The site on 60S ribosomal protein L23a posed a problem of mixed chemistry. Aliphatic and aromatic side chains lay among charged groups, hydroxyls and loop backbone, so a binder had to cover the greasy parts without stranding polar atoms away from water.

The target sequence was: MCVDQYCLIKYPLTTIMSGPSAMKKIEDNNTLVFIVDKRANKPMIKMAVKKLYDIEIAKVNTLIRPDCEKKAYVRIAPDYDALDTANKIGII

The starting design, a helical minibinder of 86 residues, was: DKKEKLAKKVKKAKELLKRIISKMPDEEKKEVISHYAVFLLGAMKVLNKPDASDEEIENKFRMLDVVIENLQQLLKALEAEEEANQ

Here is the predicted structure of the unmutated complex.
């Protein structure tokens, strides 16, 4: 029904619960996690994230949780320049 | 009003991210930046739009609430690790 990127991508979900090892999980994934509309399929999610954040997406995986929320695991393309992004937002 | 609140959240998230990055080796900085900086960039783009809708602003506000929560938890974990290293 709704195909607007704001309807499909509800909010990011990152959980860092494992104490000292949390850094390694972030390092290994280069993956954004979102809660999305249950009706959104992988191509819709890919398009919505590209429009929202202007980044290239390598892969999208989805999972429906027992609480009926749909998670999307969005892998950023390997040519993504994180340092350029950090420079644009002024954290470097 | 709504943009001002969003700008405060962006500033807070930036400060948290800077503190986290300062505690990391350079190799790990790239992963943290790539994971979180995209949300800050999106929110800053909305702040810079004179015609941003209330829905756009609210979307970024909700995203930043989650981002700030995660950054605070990560910072606490890093600080706890430093104290445990004696």
């Amino acid at each position: 029904m709704c195909v607007d990127q704001y309807c499909l991508i509800k909010y990011p979900l990152t959980t860092i619960m494992s104490g000292p090892s949390a850094m390694k999980k972030i390092e290994d994934n280069n993956t954004l996690v979102f809660i999305v509309d249950k009706r959104a399929n992988k191509p819709m999610i890919k398009m919505a994230v590209k429009k929202l954040y202007d980044i290239e997406i390598a892969k999208v995986n989805t999972l429906i949780r027992p609480d009926c929320e749909k998670k999307a695991y969005v892998r950023i393309a390997p040519d993504y320049d994180a340092l350029d992004t950090a420079n644009k937002i002024g954290i470097i | 009003d709504k943009k001002e609140k969003l700008a405060k959240k962006v500033k807070k998230a930036k400060e948290l991210l800077k503190r986290i990055i300062s505690k990391m080796p350079d190799e790990e900085k790239k992963e943290v930046i790539s994971h979180y900086a995209v949300f800050l960039l999106g929110a800053m783009k909305v702040l810079n739009k004179p015609d941003a809708s209330d829905e756009e602003i609210e979307n970024k506000f909700r995203m930043l609430d989650v981002v700030i929560e995660n950054l605070q938890q990560l910072l606490k974990a890093l600080e706890a690790e430093e104290e445990a290293n004696q």

Every structure and outcome here came from a computed picture of the interface, and none from an experiment. Each mutant was made from the template, meaning the best design up to that point.

The first mutant combined K45R in binder helix 2 with L78V in helix 3. The starting design could not be placed reliably on the target, so neither original residue had assignable contacts. Predicted binding was unchanged. The mutant's placement was also uncertain, and both replacements were dropped.

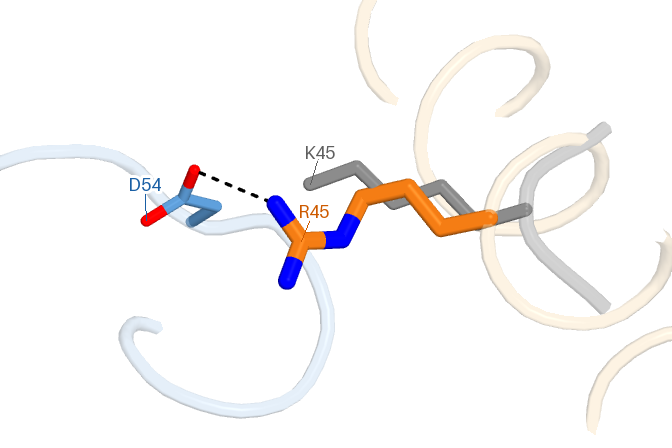
K45R is shown with target D54, with the old side chain gray, the new one orange and the target blue. These views use one predicted model apiece and draw its polar contacts as dashes; the text goes by what most predictions agree on, which may be fewer bonds.

L17V shortened an aliphatic side chain in helix 1, again with no known partners. The modelled interaction got neither stronger nor weaker. No dependable binding mode emerged, and the starting design remained the template.

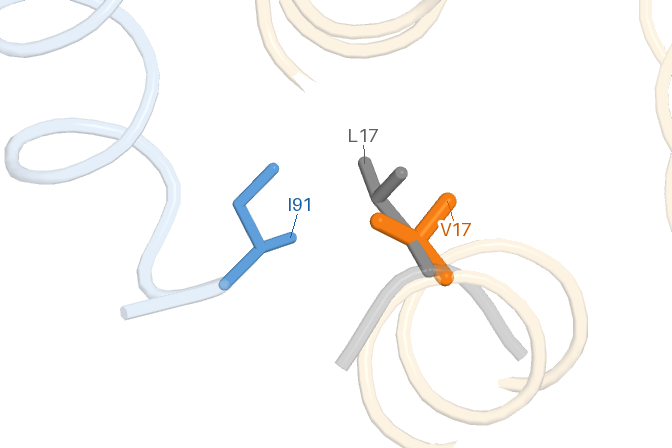
L17V is shown with target I91.

E55K reversed a charge in helix 3, where the glutamate's contacts were likewise undefined. Predicted affinity was higher, and this mutant became the template. The binder now had a defined position, with its K55 forming a salt bridge to target D4. The lysine probably supplied attraction where a glutamate would have been repelled.

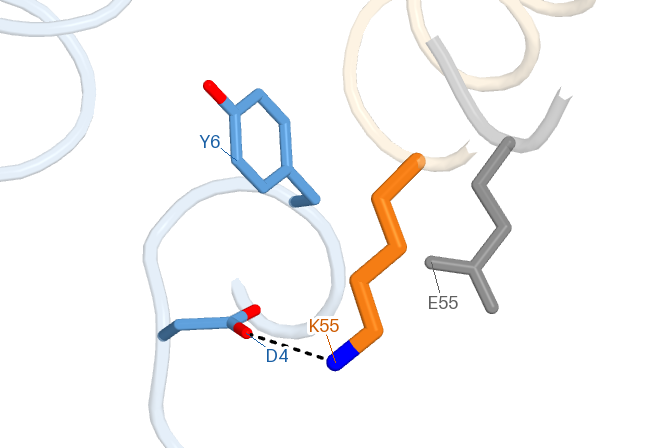
E55K is shown with target D4 and Y6.

In helix 2, E31I replaced a glutamate that rested against target I26. Predicted binding stayed about the same, and the template was kept. The isoleucine touched target M23, I26 and E27, while binder Y36 lost its hydrogen bond to target T14. Broader packing apparently brought no net benefit in this setting.

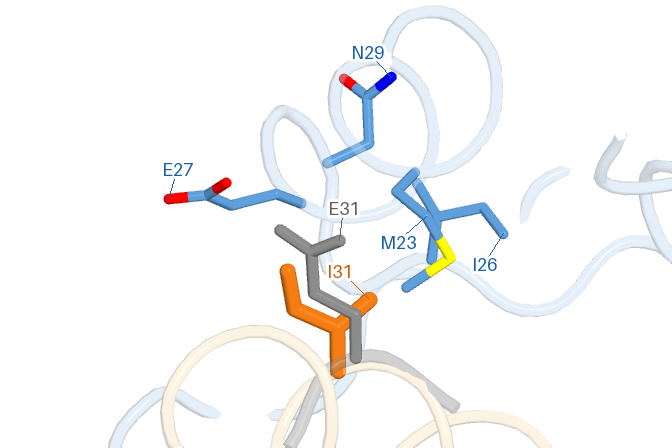
E31I is shown with target M23, I26, E27 and N29.

N70Y put an aromatic ring in place of a helix 3 amide that hydrogen-bonded to target T14. It was predicted to be harmless but was not adopted. The tyrosine lay against target T15, and the bonds from binder positions 70 and 36 to target T14 disappeared. New packing may have offset the polar losses.

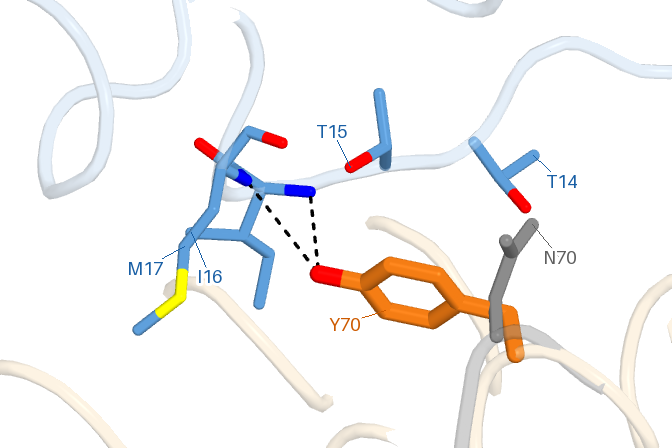
N70Y is shown with target T14, T15, I16 and M17.

N59F changed a helix 3 asparagine that touched target Y6. The modelled interaction got stronger, and the replacement was carried forward. The phenylalanine reached target I9 and L52 as well as Y6. Binder M63 shifted from target I9 to F34, and binder E56 lost a hydrogen bond to target Y6. The ring likely suited this hydrophobic cluster better than a small polar amide did.

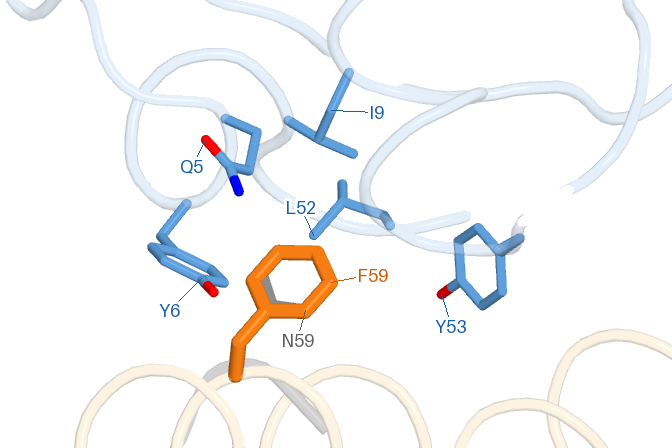
N59F is shown with target Q5, Y6, I9, L52 and Y53.

E28F replaced a helix 2 glutamate lying against target M23. Predicted affinity hardly moved, so the glutamate stayed. The phenylalanine met only the same methionine, which suggested that its extra hydrophobic surface found little to cover.

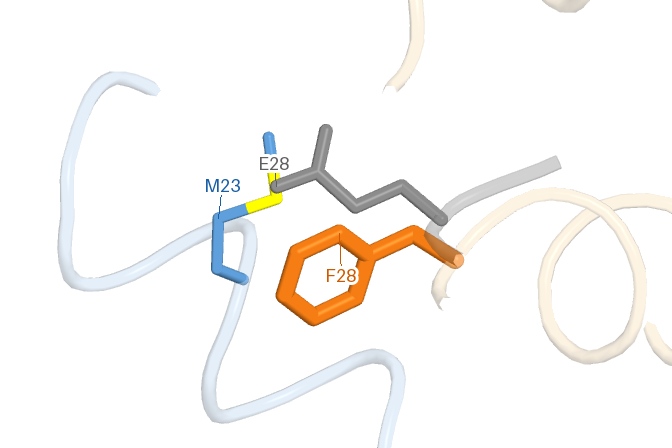
E28F is shown with target M23.

L41Q introduced an amide where a helix 2 leucine contacted target T85 and I89. Predicted binding was unchanged, as was the template. The glutamine retained only target T85, and binder I21 lost touch with target I91. The contacts did not explain why these losses were tolerated.

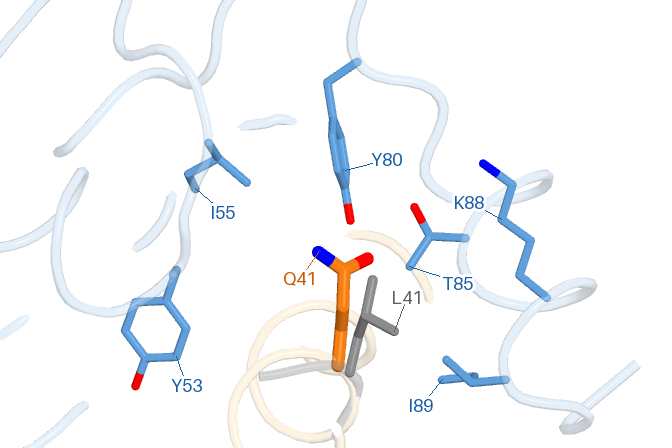
L41Q is shown with target residues including T85, K88 and I89.

K18R kept the positive charge of a helix 1 lysine that leaned on target I91. The modelled interaction was about as strong as before, and the lysine was retained. The arginine still met target I91 and added a hydrogen bond to the backbone of G90. Binder Y36 switched its bond to the backbone of target T14, a residue that binder F39 now touched too. The added bond may have been worth little more than one to water.

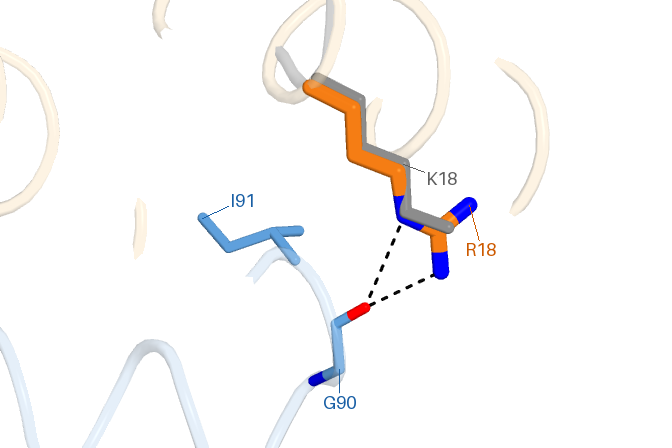
K18R is shown with target G90 and I91.

Y36F removed the hydroxyl from a helix 2 tyrosine that both touched and hydrogen-bonded to target T14. This was predicted to be harmless, though it was not carried forward. The ring stayed against that threonine, and binder E81 gained a bond to the backbone of target A22. The hydroxyl therefore seemed dispensable.

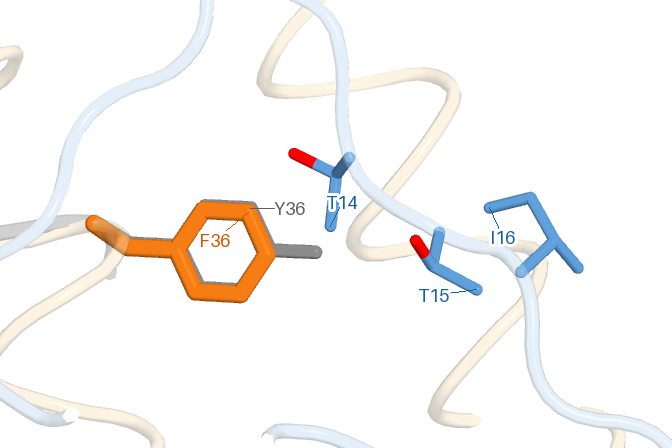
Y36F is shown with target T14, T15 and I16.

S34T added a methyl group to a helix 2 serine that only grazed target N29, N30, L32 and A82. Predicted affinity was similar, and the serine stayed. The threonine settled against target N30, and binder H35 bonded to the backbone of target T31. These additions were perhaps too modest to matter.

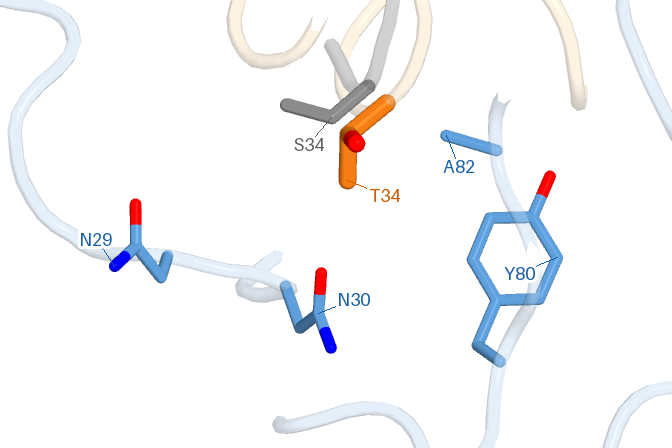
S34T is shown with target N29, N30, Y80 and A82.

E56D shortened an acidic helix 3 side chain that sat against target Y6. Predicted binding was unchanged, leaving the template in place. The aspartate kept that contact and hydrogen-bonded to the tyrosine, while binder F59 and K60 reached target Y53. A bond here seemed to count for little, consistent with its earlier loss in the N59F mutant.

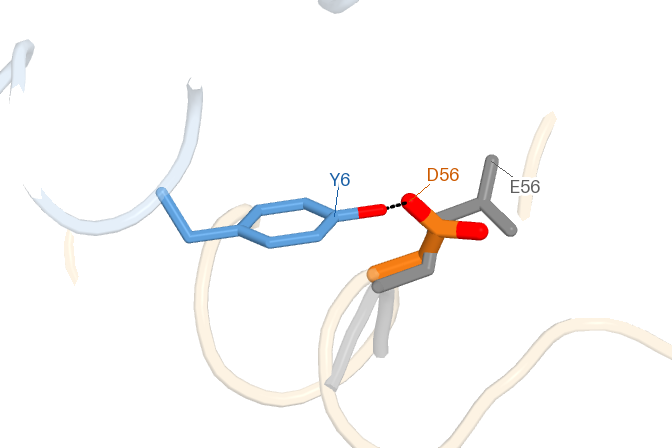
E56D is shown with target Y6.

K18F exchanged the helix 1 lysine beside target I91 for an aromatic residue. The modelled interaction held steady, and the replacement was set aside. The ring made only glancing contact with that isoleucine. Since lysine, arginine and phenylalanine fared alike, this position probably contributed little.

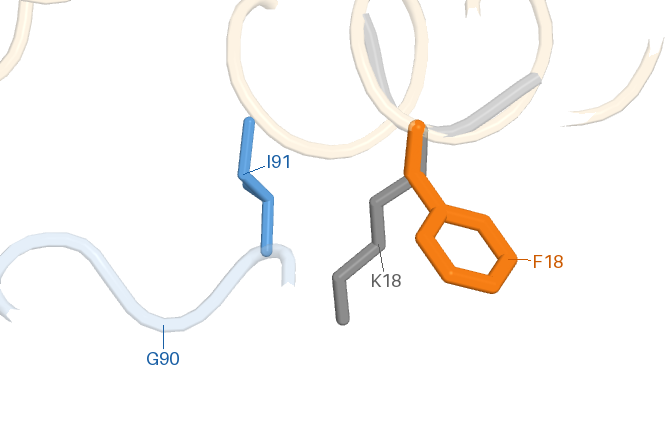
K18F is shown with target G90 and I91.

The next mutant paired H35E in helix 2 with N70Q in helix 3. The histidine had touched target I26, while the asparagine had hydrogen-bonded to target T14 and contacted T14 and I16. Predicted binding was improved, and both replacements entered the template.

Binder E35 formed a salt bridge with target K25, hydrogen-bonded to target T14, T15 and the T15 backbone, and lay along T14 to I16. Binder Q70 bonded to the backbone of target P12 and still touched T14. Binder E31 and V32 gained contacts with target K25 and I16 respectively, while binder Y36 lost its packing against target T14. A carboxylate plausibly suited this gathering of hydrogen-bond donors, and the longer amide may have reached the backbone more easily. Neither replacement was tried alone, so the credit could not be divided.

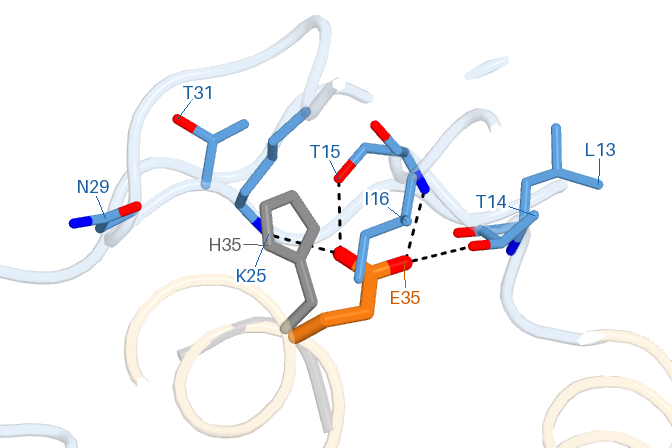
H35E is shown with target residues including T14, T15, I16 and K25.

I33V trimmed a carbon from a helix 2 isoleucine seated against target A82 and A86. Predicted affinity was lower, so the isoleucine was kept. The valine still met both alanines, but binder V38 traded target L32 and I55 for Y80, and binder L41 lost target K88. Binder E81 gained a bond to the backbone of target S21. The larger side chain may have been needed opposite the small alanines to keep helix 2 well seated.

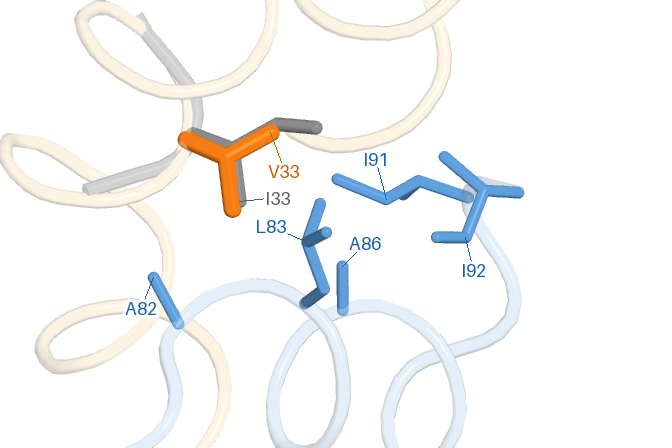
I33V is shown with target A82, L83, A86, I91 and I92.

M63H replaced a helix 3 methionine nestled among target Y11, P12 and F34. It was predicted to be harmful and was discarded. The histidine kept those neighbours, touched target K10, and hydrogen-bonded to target Y53 and the backbone of I9 and K10. Binder F59 gained target Y53, but binder Q70 lost its bond to the target P12 backbone. Burying a rigid polar ring in place of a flexible nonpolar chain probably cost more than the new bonds returned.

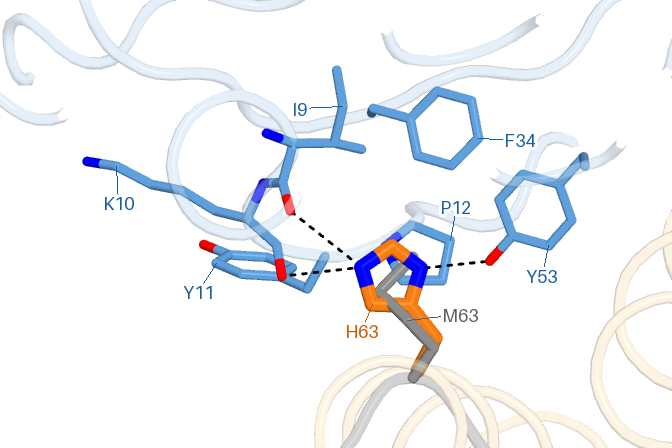
M63H is shown with target I9, K10, Y11, P12, F34 and Y53.

E31I was then made again, on a template in which the glutamate lay against target K25. The modelled interaction got stronger, and the replacement was kept. The isoleucine contacted target I16 and K25, while binder V32 gave up its contact with target I16. Binder E28 gained target A22 and a bond to the M23 backbone, and binder K30 reached target L83. The same replacement had been neutral when it faced target M23, I26 and E27. The intervening changes had probably given it a more suitable surface, formed by target I16 and the aliphatic stem of K25.

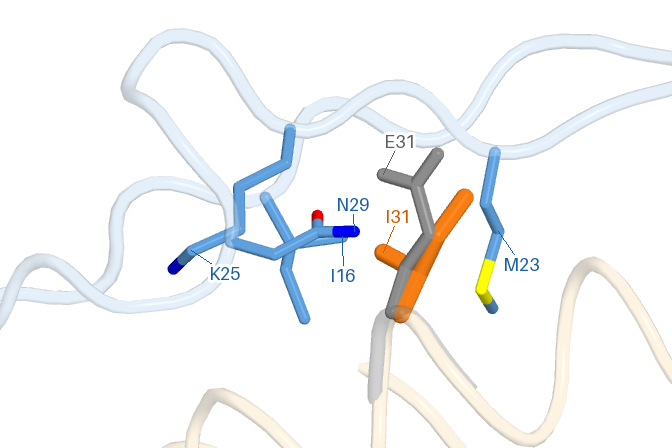
E31I is shown with target I16, M23, K25 and N29.

That mutant was the best design overall. It carried E31I, H35E, E55K, N59F and N70Q, had a confidently modelled interface, and showed far higher predicted affinity than the start.

Its sequence was: DKKEKLAKKVKKAKELLKRIISKMPDEEKKIVISEYAVFLLGAMKVLNKPDASDKEIEFKFRMLDVVIEQLQQLLKALEAEEEANQ

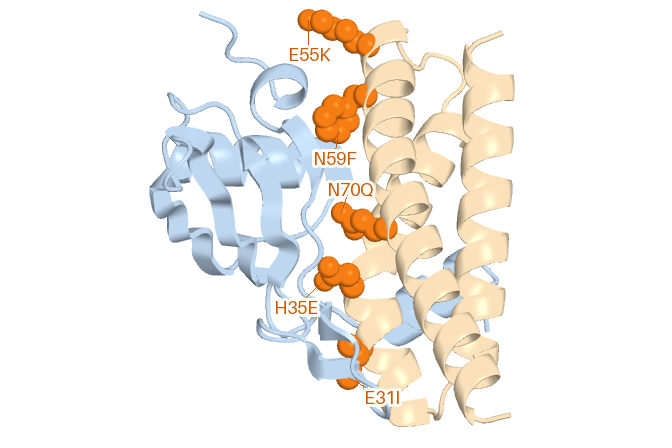
The final complex is shown with the target pale blue, the binder pale orange and the side chains that differ from the start as orange spheres.

Taken together, the predictions favored hydrophobic packing supported by well-matched charges. On binder helix 3, they favored a lysine at 55 for target D4, an aromatic ring at 59 for target Y6, I9 and L52, and a flexible nonpolar residue at 63 for target Y11, P12 and F34. On helix 2, they favored isoleucine at 33 opposite target A82 and A86. Binder E35 and Q70 were favored as a pair, engaging target K25 and the stretch from P12 to I16, and with that pair present so was an aliphatic residue at 31.

Extra bulk or hydrogen bonds at binder positions 18, 28, 34 and 56 brought no predicted gain. The changes to avoid, according to the predictions, were shrinking the side chain at 33 and placing a polar ring at 63, even one that made new hydrogen bonds.